# Mutating a nanobody against ACL146Cp

The target was ACL146Cp from Saccharomycetales, possibly a single domain of it: MSAEQVATKYTQLQGELEELVVTRQKLETQLQENKIVNEELQALQPETQVYKLTGGVLLPVEQEEAEGNVSKRLEFIEGEIRRCEQNIKQKQEEMEGARAALVKLRG

The starting binder was a nanobody (VHH): EVQLVESGGGLVQPGRSLTLSCAASGFTVSNYKMGWYRQAPGKQRELVAAIEGSSIKYADSVKGRFTISRDNAKNSIYLQMNSLRPEDTALYYCAAGPRNSEFVAYWGQGTQVTVSS

Folding the sequences together gives this model.
């Protein structure tokens, strides 16, 4: 593989890494927003009637169901973050490999 | 300890304007999704307008006529209702729920708006 081909691959990897970092930041923001929702639902008195906005109208929902829905959402987002972090790590390793290859080809 | 108190309802002729006010206590309005909801006789309670952070949402039926606003210093929200129609007749509620969520948990007592000739 020529030095030009390795340098092009490095640039491509860098763009892919940047996209993953942006994606992780968006997921982290969603995680924090849903943690706040979870905390507010858990702070409600047991007799508080919670409503869910569906299609422009409000429908009553059991407090435990609302908490369960948010909890499942948190688990999903956490899983997506972990997968994204694994992809970031792999991309960083590929970039280090490409950088090392460039050094070797030039010197 | 959480309270939402609406005011400003009344009887008005079609085409006129009203401003609804909602004073909140026991929490800070800027930390919540705040909104106006309405319920006409025989209908389910429906969204009119909501505000959270810098984001505002309106029901299609009121876009261009109603404006929601928030005054953090007074811990209050408002609904400016222009070009009122008989179909806007309802009990209007101020409400609060967690930000970035579909849930609503705290309600005021409601203020009646009647639009009639």
């Amino acid at each position: 593989m020529s030095a030009e081909q390795v340098a092009t691959k490095y640039t491509q990897l860098q763009g892919e890494l940047e996209e993953l970092v942006v994606t992780r930041q968006k997921l982290e923001t969603q995680l924090q927003e849903n943690k706040i929702v979870n905390e507010e639902l858990q702070a409600l008195q047991p007799e508080t009637q919670v409503y869910k906005l569906t299609g422009g109208v409000l429908l009553p929902v059991e407090q435990e169901e609302a908490e369960g829905n948010v909890s499942k959402r948190l688990e999903f987002i956490e899983g997506e973050i972990r997968r994204c972090e694994q992809n970031i790590k792999q991309k960083q390793e590929e970039m280090e490999g490409a950088r090392a290859a460039l050094v070797k080809l030039r010197g | 300890e959480v309270q939402l108190v609406e005011s400003g309802g009344g009887l008005v002729q079609p085409g006129r304007s009203l401003t609804l006010s909602c004073a909140a206590s026991g929490f800070t309005v800027s930390n919540y999704k705040m909104g106006w909801y309405r319920q006409a006789p025989g209908k389910q309670r429906e969204l009119v307008a909501a505000i959270e952070g810098s984001s505002i949402k309106y029901a299609d039926s009121v876009k261009g006529r109603f404006t929601i606003s928030r005054d953090n210093a007074k811990n209050s929200i408002y609904l400016q209702m222009n070009s009122l129609r008989p179909e806007d007749t309802a009990l209007y509620y101020c409400a609060a729920g967690p930000r970035n969520s579909e849930f609503v948990a705290y309600w005021g007592q409601g203020t009646q708006v009647t639009v009639s000739s």

The site considered here had a helical side, including target Glu33, Val37, Glu40, Leu41, Ala66, Asn69, Val70 and Arg73. Alongside lay strands carrying target Tyr51 through Thr54 and Leu58, and loop residues such as Leu44, Val50, Gly56 and Val61. Residues are numbered sequentially along each chain, not by an antibody scheme.

Nothing was measured in the laboratory: every structure and outcome was computed. Each variant was made from the best design so far, the working design, and replaced it only if predicted to be better.

1. Binder Ser101 in CDR3 was mutated to Tyr. The starting nanobody could not be placed reliably on the target, so the serine had no assignable partners. The mutation was predicted to be deleterious. Placement remained uncertain with the bulkier ring, leaving no contacts to explain the result.

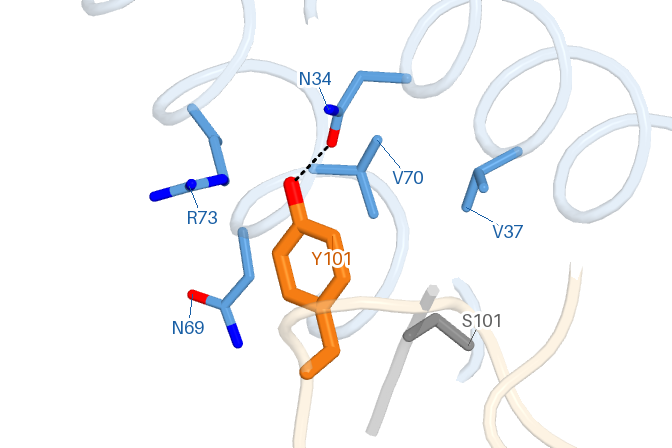
Ser101 to Tyr, with the old side chain in gray, the new one in orange, and target Asn34, Val37, Asn69, Val70 and Arg73 in blue. Throughout, dashed lines are the polar contacts of just the one model drawn; the text counts only contacts that most of the models share.

2. Binder Arg99 in CDR3, likewise without known partners, was mutated to Trp. Predicted affinity fell. Trading a positive charge for a large aromatic surface produced no dependable binding mode, and the cause of the loss was unclear.

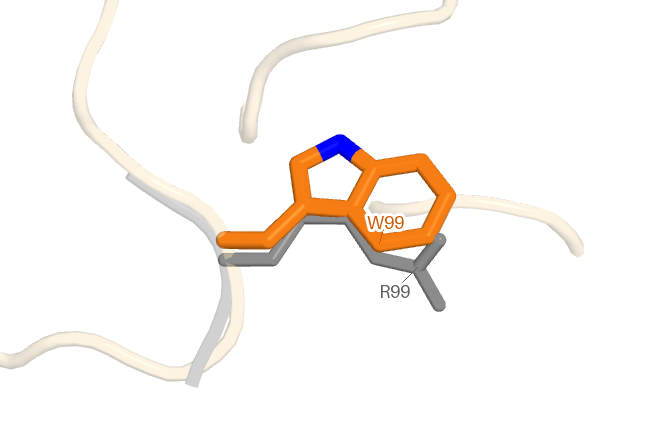
Arg99 to Trp, with no target residue near enough to be drawn.

3. The mutation Phe103 to Gln replaced a CDR3 ring whose contacts were also undefined. The variant was a poorer predicted binder. Its position on the target stayed unresolved, although the loss suggested that the ring might be useful.

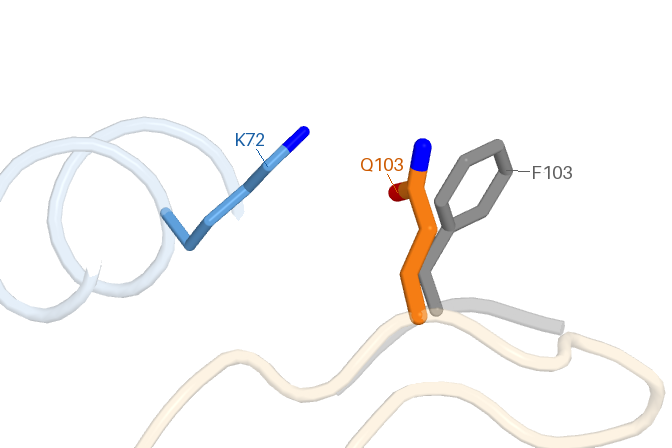
Phe103 to Gln, with the old binder superimposed on the new pose and target Lys72 drawn.

4. In CDR1, binder Tyr32, which had no established contacts, was mutated to Leu. The change was predicted to be neutral and was not kept. The leucine only grazed target Glu40, probably too lightly to matter.

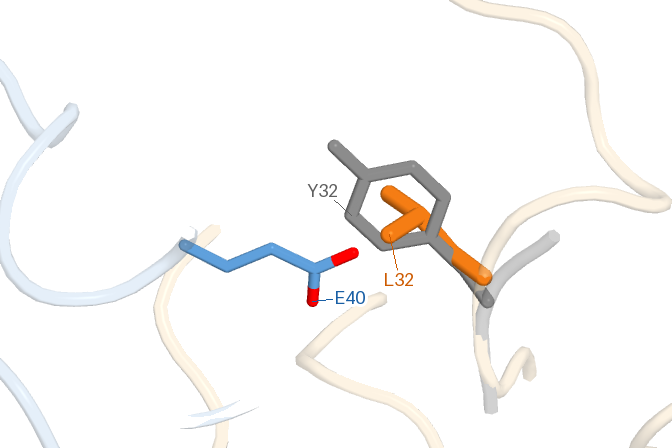
Tyr32 to Leu, shown with target Glu40.

5. Binder Glu102 in CDR3, its partners still unknown, was mutated to Phe. The result was a predicted loss. No reliable placement emerged, so a role for the missing negative charge could only be conjectured.

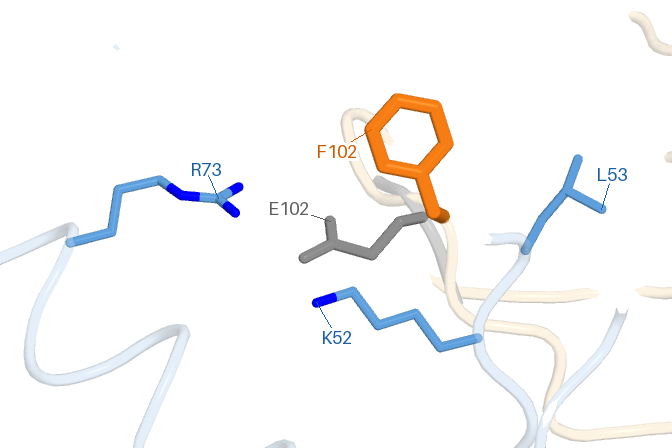
Glu102 to Phe, shown with target Lys52, Leu53 and Arg73.

6. The mutation Lys33 to Asn put a short, neutral amide in place of a long, charged CDR1 residue with no assignable contacts. The modelled interface improved, and this variant became the working design. The nanobody could now be placed, yet its Asn33 made no persistent contact with the target. The benefit was presumably indirect, perhaps from removing an awkward charge or letting the neighboring loops settle.

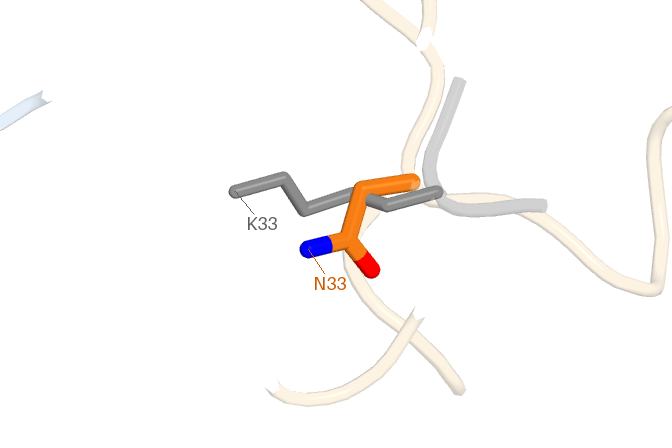
Lys33 to Asn, with no target residue close enough to appear.

7. Binder Asn31 in CDR1, which had no lasting target contact, was mutated to Asp. Predicted affinity was essentially unchanged. The aspartate found no partner either, which probably explained why the added charge mattered little.

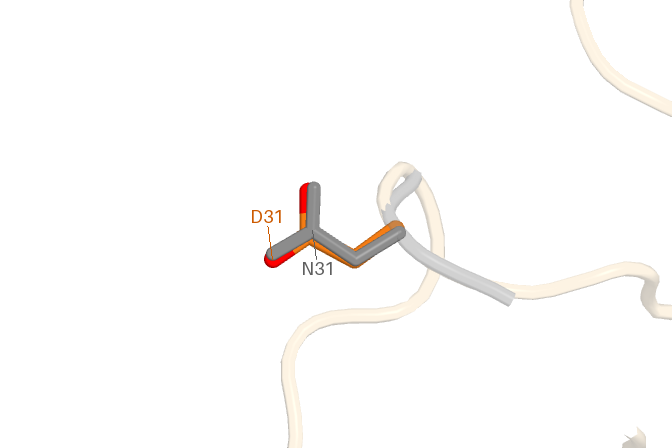
Asn31 to Asp, with no target residue within drawing range.

8. Binder Val104 in CDR3 was mutated to Ile. The valine rested against target Leu58 and shared a backbone hydrogen bond with target Tyr51. The mutation was predicted to be neutral, so valine stayed. Isoleucine lost the Leu58 contact but kept the hydrogen bond, suggesting that main-chain pairing, which suits both β-branched residues, was the more important feature.

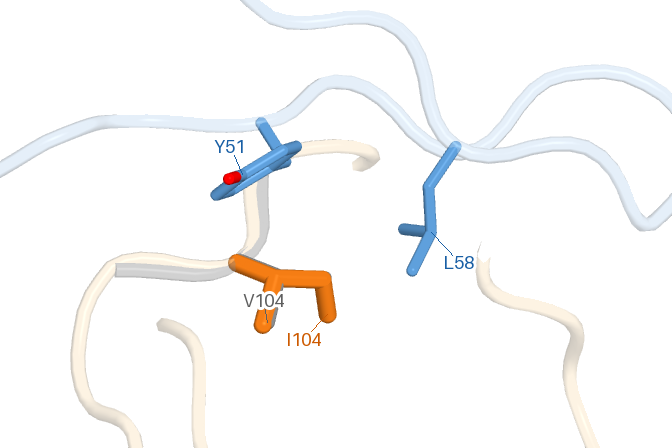
Val104 to Ile, shown with target Tyr51 and Leu58.

9. Binder Phe103, now nestled among target Leu41, Val50, Lys52, Val61, Ala66 and Val70, was mutated to Tyr. This gave a predicted gain and was carried forward. The ring kept those neighbors and added a hydrogen bond to target Asn69, while binder Arg45 gained a backbone hydrogen bond with target Leu58. Tyrosine apparently suited a largely hydrophobic pocket with a polar partner within reach of its hydroxyl.

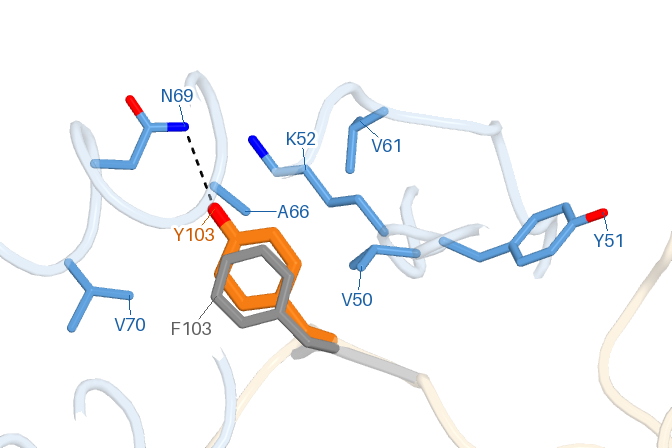
Phe103 to Tyr, shown with target Val50, Tyr51, Lys52, Val61, Ala66, Asn69 and Val70.

10. Binder Asn100 in CDR3, which lay against target Glu33, was mutated to Gln. The modelled interface neither improved nor deteriorated appreciably. Glutamine touched the same residue, so its extra length seemed to offer nothing new.

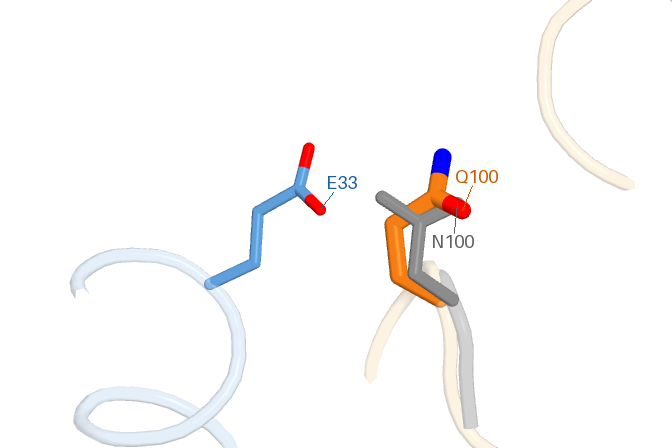
Asn100 to Gln, shown with target Glu33.

11. The mutation Tyr103 to Ile replaced the binder ring that occupied the pocket and hydrogen-bonded to target Asn69. Predicted affinity fell sharply, and tyrosine was retained. The variant no longer had a dependable placement. Together with the earlier glutamine result, this suggested that the pocket called for an aromatic ring and that hydrophobicity alone was insufficient.

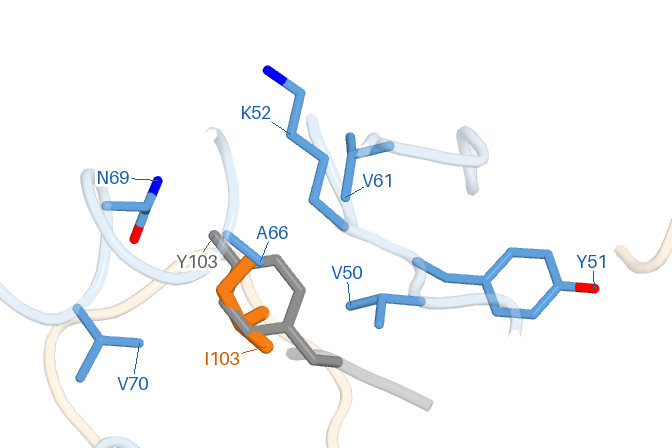
Tyr103 to Ile, shown with target Val50, Tyr51, Lys52, Val61, Ala66, Asn69 and Val70.

12. Binder Ala105 in CDR3, which touched only target Leu44, was mutated to Leu. The variant was a far better predicted binder and became the working design. Leucine reached target Glu40 and Leu41 as well as Leu44, and binder Tyr106 came to rest on Glu40 while binder Pro98 left it. Binder Arg45 and Leu47 lost their backbone hydrogen bonds to target Leu58 and Gly56, respectively. Covering nonpolar surface beyond alanine's reach probably outweighed those losses.

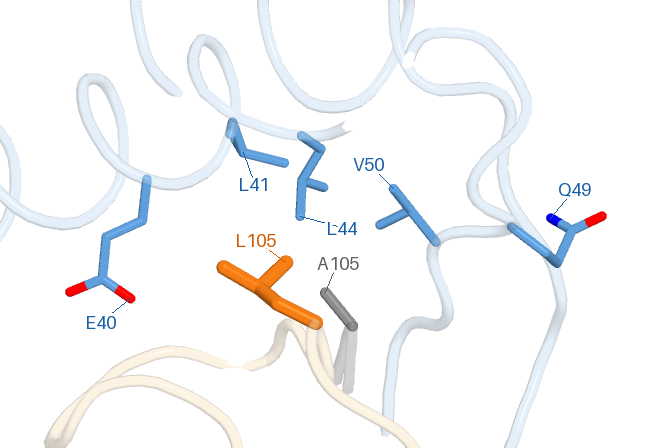
Ala105 to Leu, shown with target Glu40, Leu41, Leu44, Gln49 and Val50.

13. Binder Glu102 was mutated to Arg. The glutamate formed a salt bridge with target Arg73, lay against Lys52 and shared a backbone hydrogen bond with Leu53. The modelled interface deteriorated. Arginine kept the Lys52 and Leu53 contacts but lost the salt bridge, and binder Tyr103 parted from target Val61 and Asn69. As phenylalanine had also fared poorly here, a negative charge seemed the best match for this basic patch.

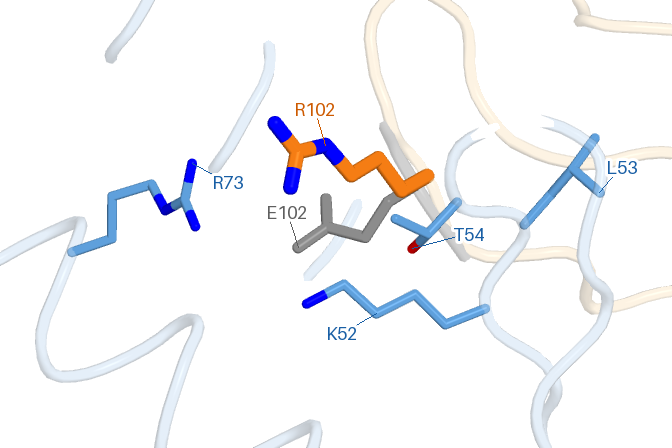
Glu102 to Arg, shown with target Lys52, Leu53, Thr54 and Arg73.

14. In CDR2, binder Lys57, which did not consistently touch the target, was mutated to Gln. There was no clear predicted gain or loss. Glutamine was equally unengaged, suggesting that the position contributed little.

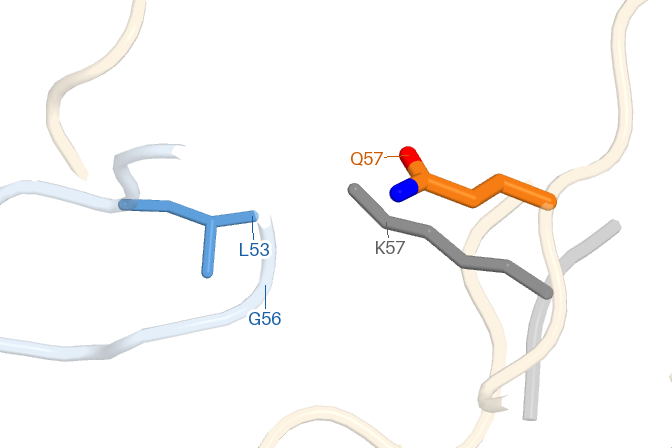
Lys57 to Gln, shown with target Leu53 and Gly56.

15. Binder Pro98 in CDR3, which sat against target Val37, was mutated to Gly. The mutation was predicted to be strongly deleterious. Glycine hardly reached Val37, binder Leu105 lost target Leu44, and binder Arg99 replaced Asn100 against target Glu33. These scattered changes suggested that proline's rigid ring had held the loop in a shape that flexible glycine could not maintain.

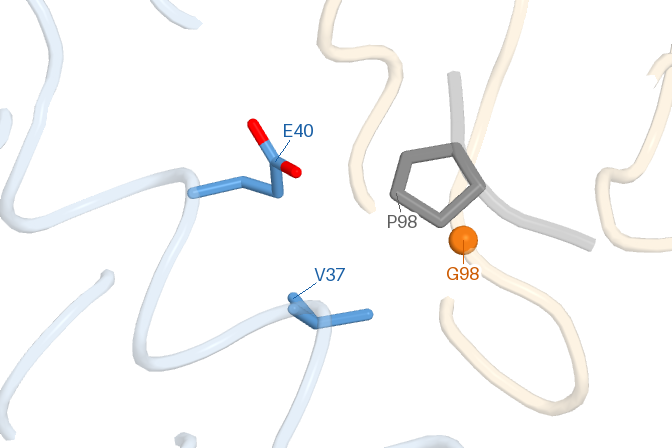
Pro98 to Gly, shown with target Val37 and Glu40.

16. The mutation Leu105 to Asn altered the binder residue lying across target Glu40, Leu41 and Leu44. A predicted loss followed, and leucine stayed. Asparagine held only Leu44, although binder Pro98 regained target Glu40 and binder Tyr103 regained target Val50. Alongside the alanine comparison, this implied that the position needed both bulk and nonpolar character.

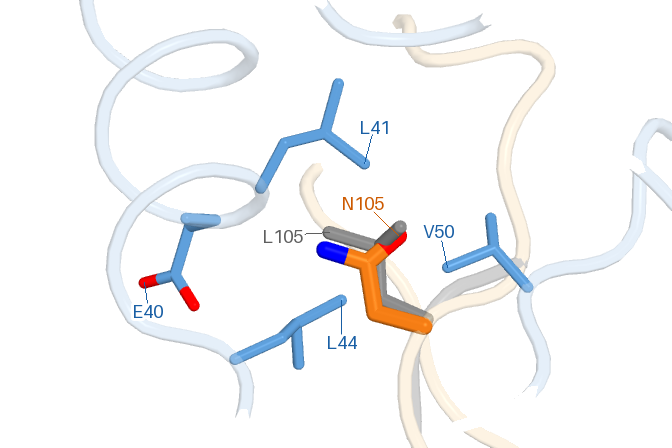
Leu105 to Asn, shown with target Glu40, Leu41, Leu44 and Val50.

17. Binder Ser101, now in contact with target Val37, was mutated to Asn. Predicted affinity held about level, and serine was kept. Asparagine made the same contact. Small polar residues thus seemed interchangeable here, whereas tyrosine, tested in the starting design, may have been too large.

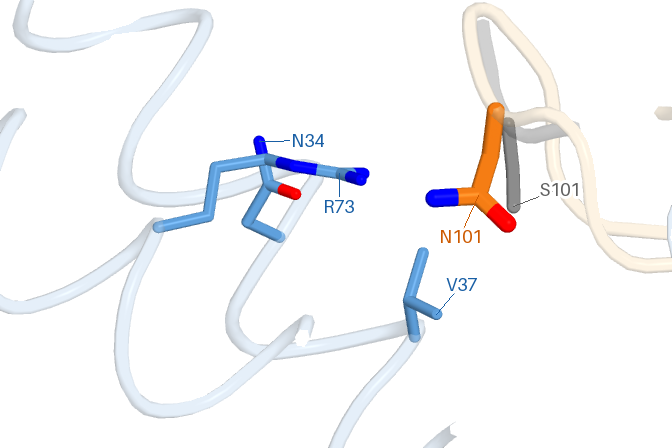
Ser101 to Asn, shown with target Asn34, Val37 and Arg73.

The best design overall was variant 12, combining Lys33 to Asn, Phe103 to Tyr and Ala105 to Leu. It was a far better predicted binder than the starting nanobody, although its interface was modelled with only moderate confidence.

Its sequence was: EVQLVESGGGLVQPGRSLTLSCAASGFTVSNYNMGWYRQAPGKQRELVAAIEGSSIKYADSVKGRFTISRDNAKNSIYLQMNSLRPEDTALYYCAAGPRNSEYVLYWGQGTQVTVSS

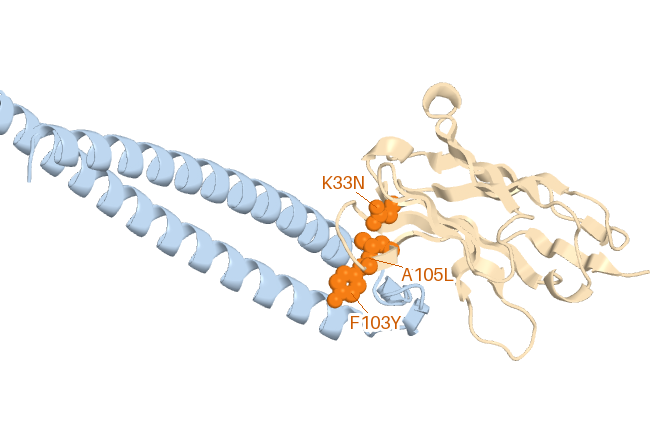
The whole final complex, with the target in pale blue, the binder in pale orange and the side chains that differ from the start as orange spheres.

The predictions favored an interface carried mainly by CDR3, with the backbones of binder Glu102 and Val104 paired to target strand residues Leu53 and Tyr51. Binder position 103 did best with an aromatic ring, particularly a tyrosine able to reach target Asn69. Position 105 favored a sizeable nonpolar side chain against target Leu41 and Leu44, position 102 an acid facing target Arg73, and position 98 a proline. At binder position 33, asparagine was preferred to lysine despite making no steady contact.

Around this core in the final model, binder Tyr32 and Tyr106 hydrogen-bonded to target Glu40, and binder Asn100 to target Glu33. Framework residues Tyr37, Arg45, Leu47 and Trp107 of the binder together covered target Tyr51, Leu53, Gly56 and Leu58, though none was tested by mutation.

The modest changes tried at binder positions 31, 57, 100 and 104 offered no predicted benefit. Above all, the predictions argued against removing the ring at 103 or placing glycine at 98. They also disfavored replacing the acid at 102, using a very small or polar residue at 105 and, at least in the starting design, introducing large aromatics at 99 or 101.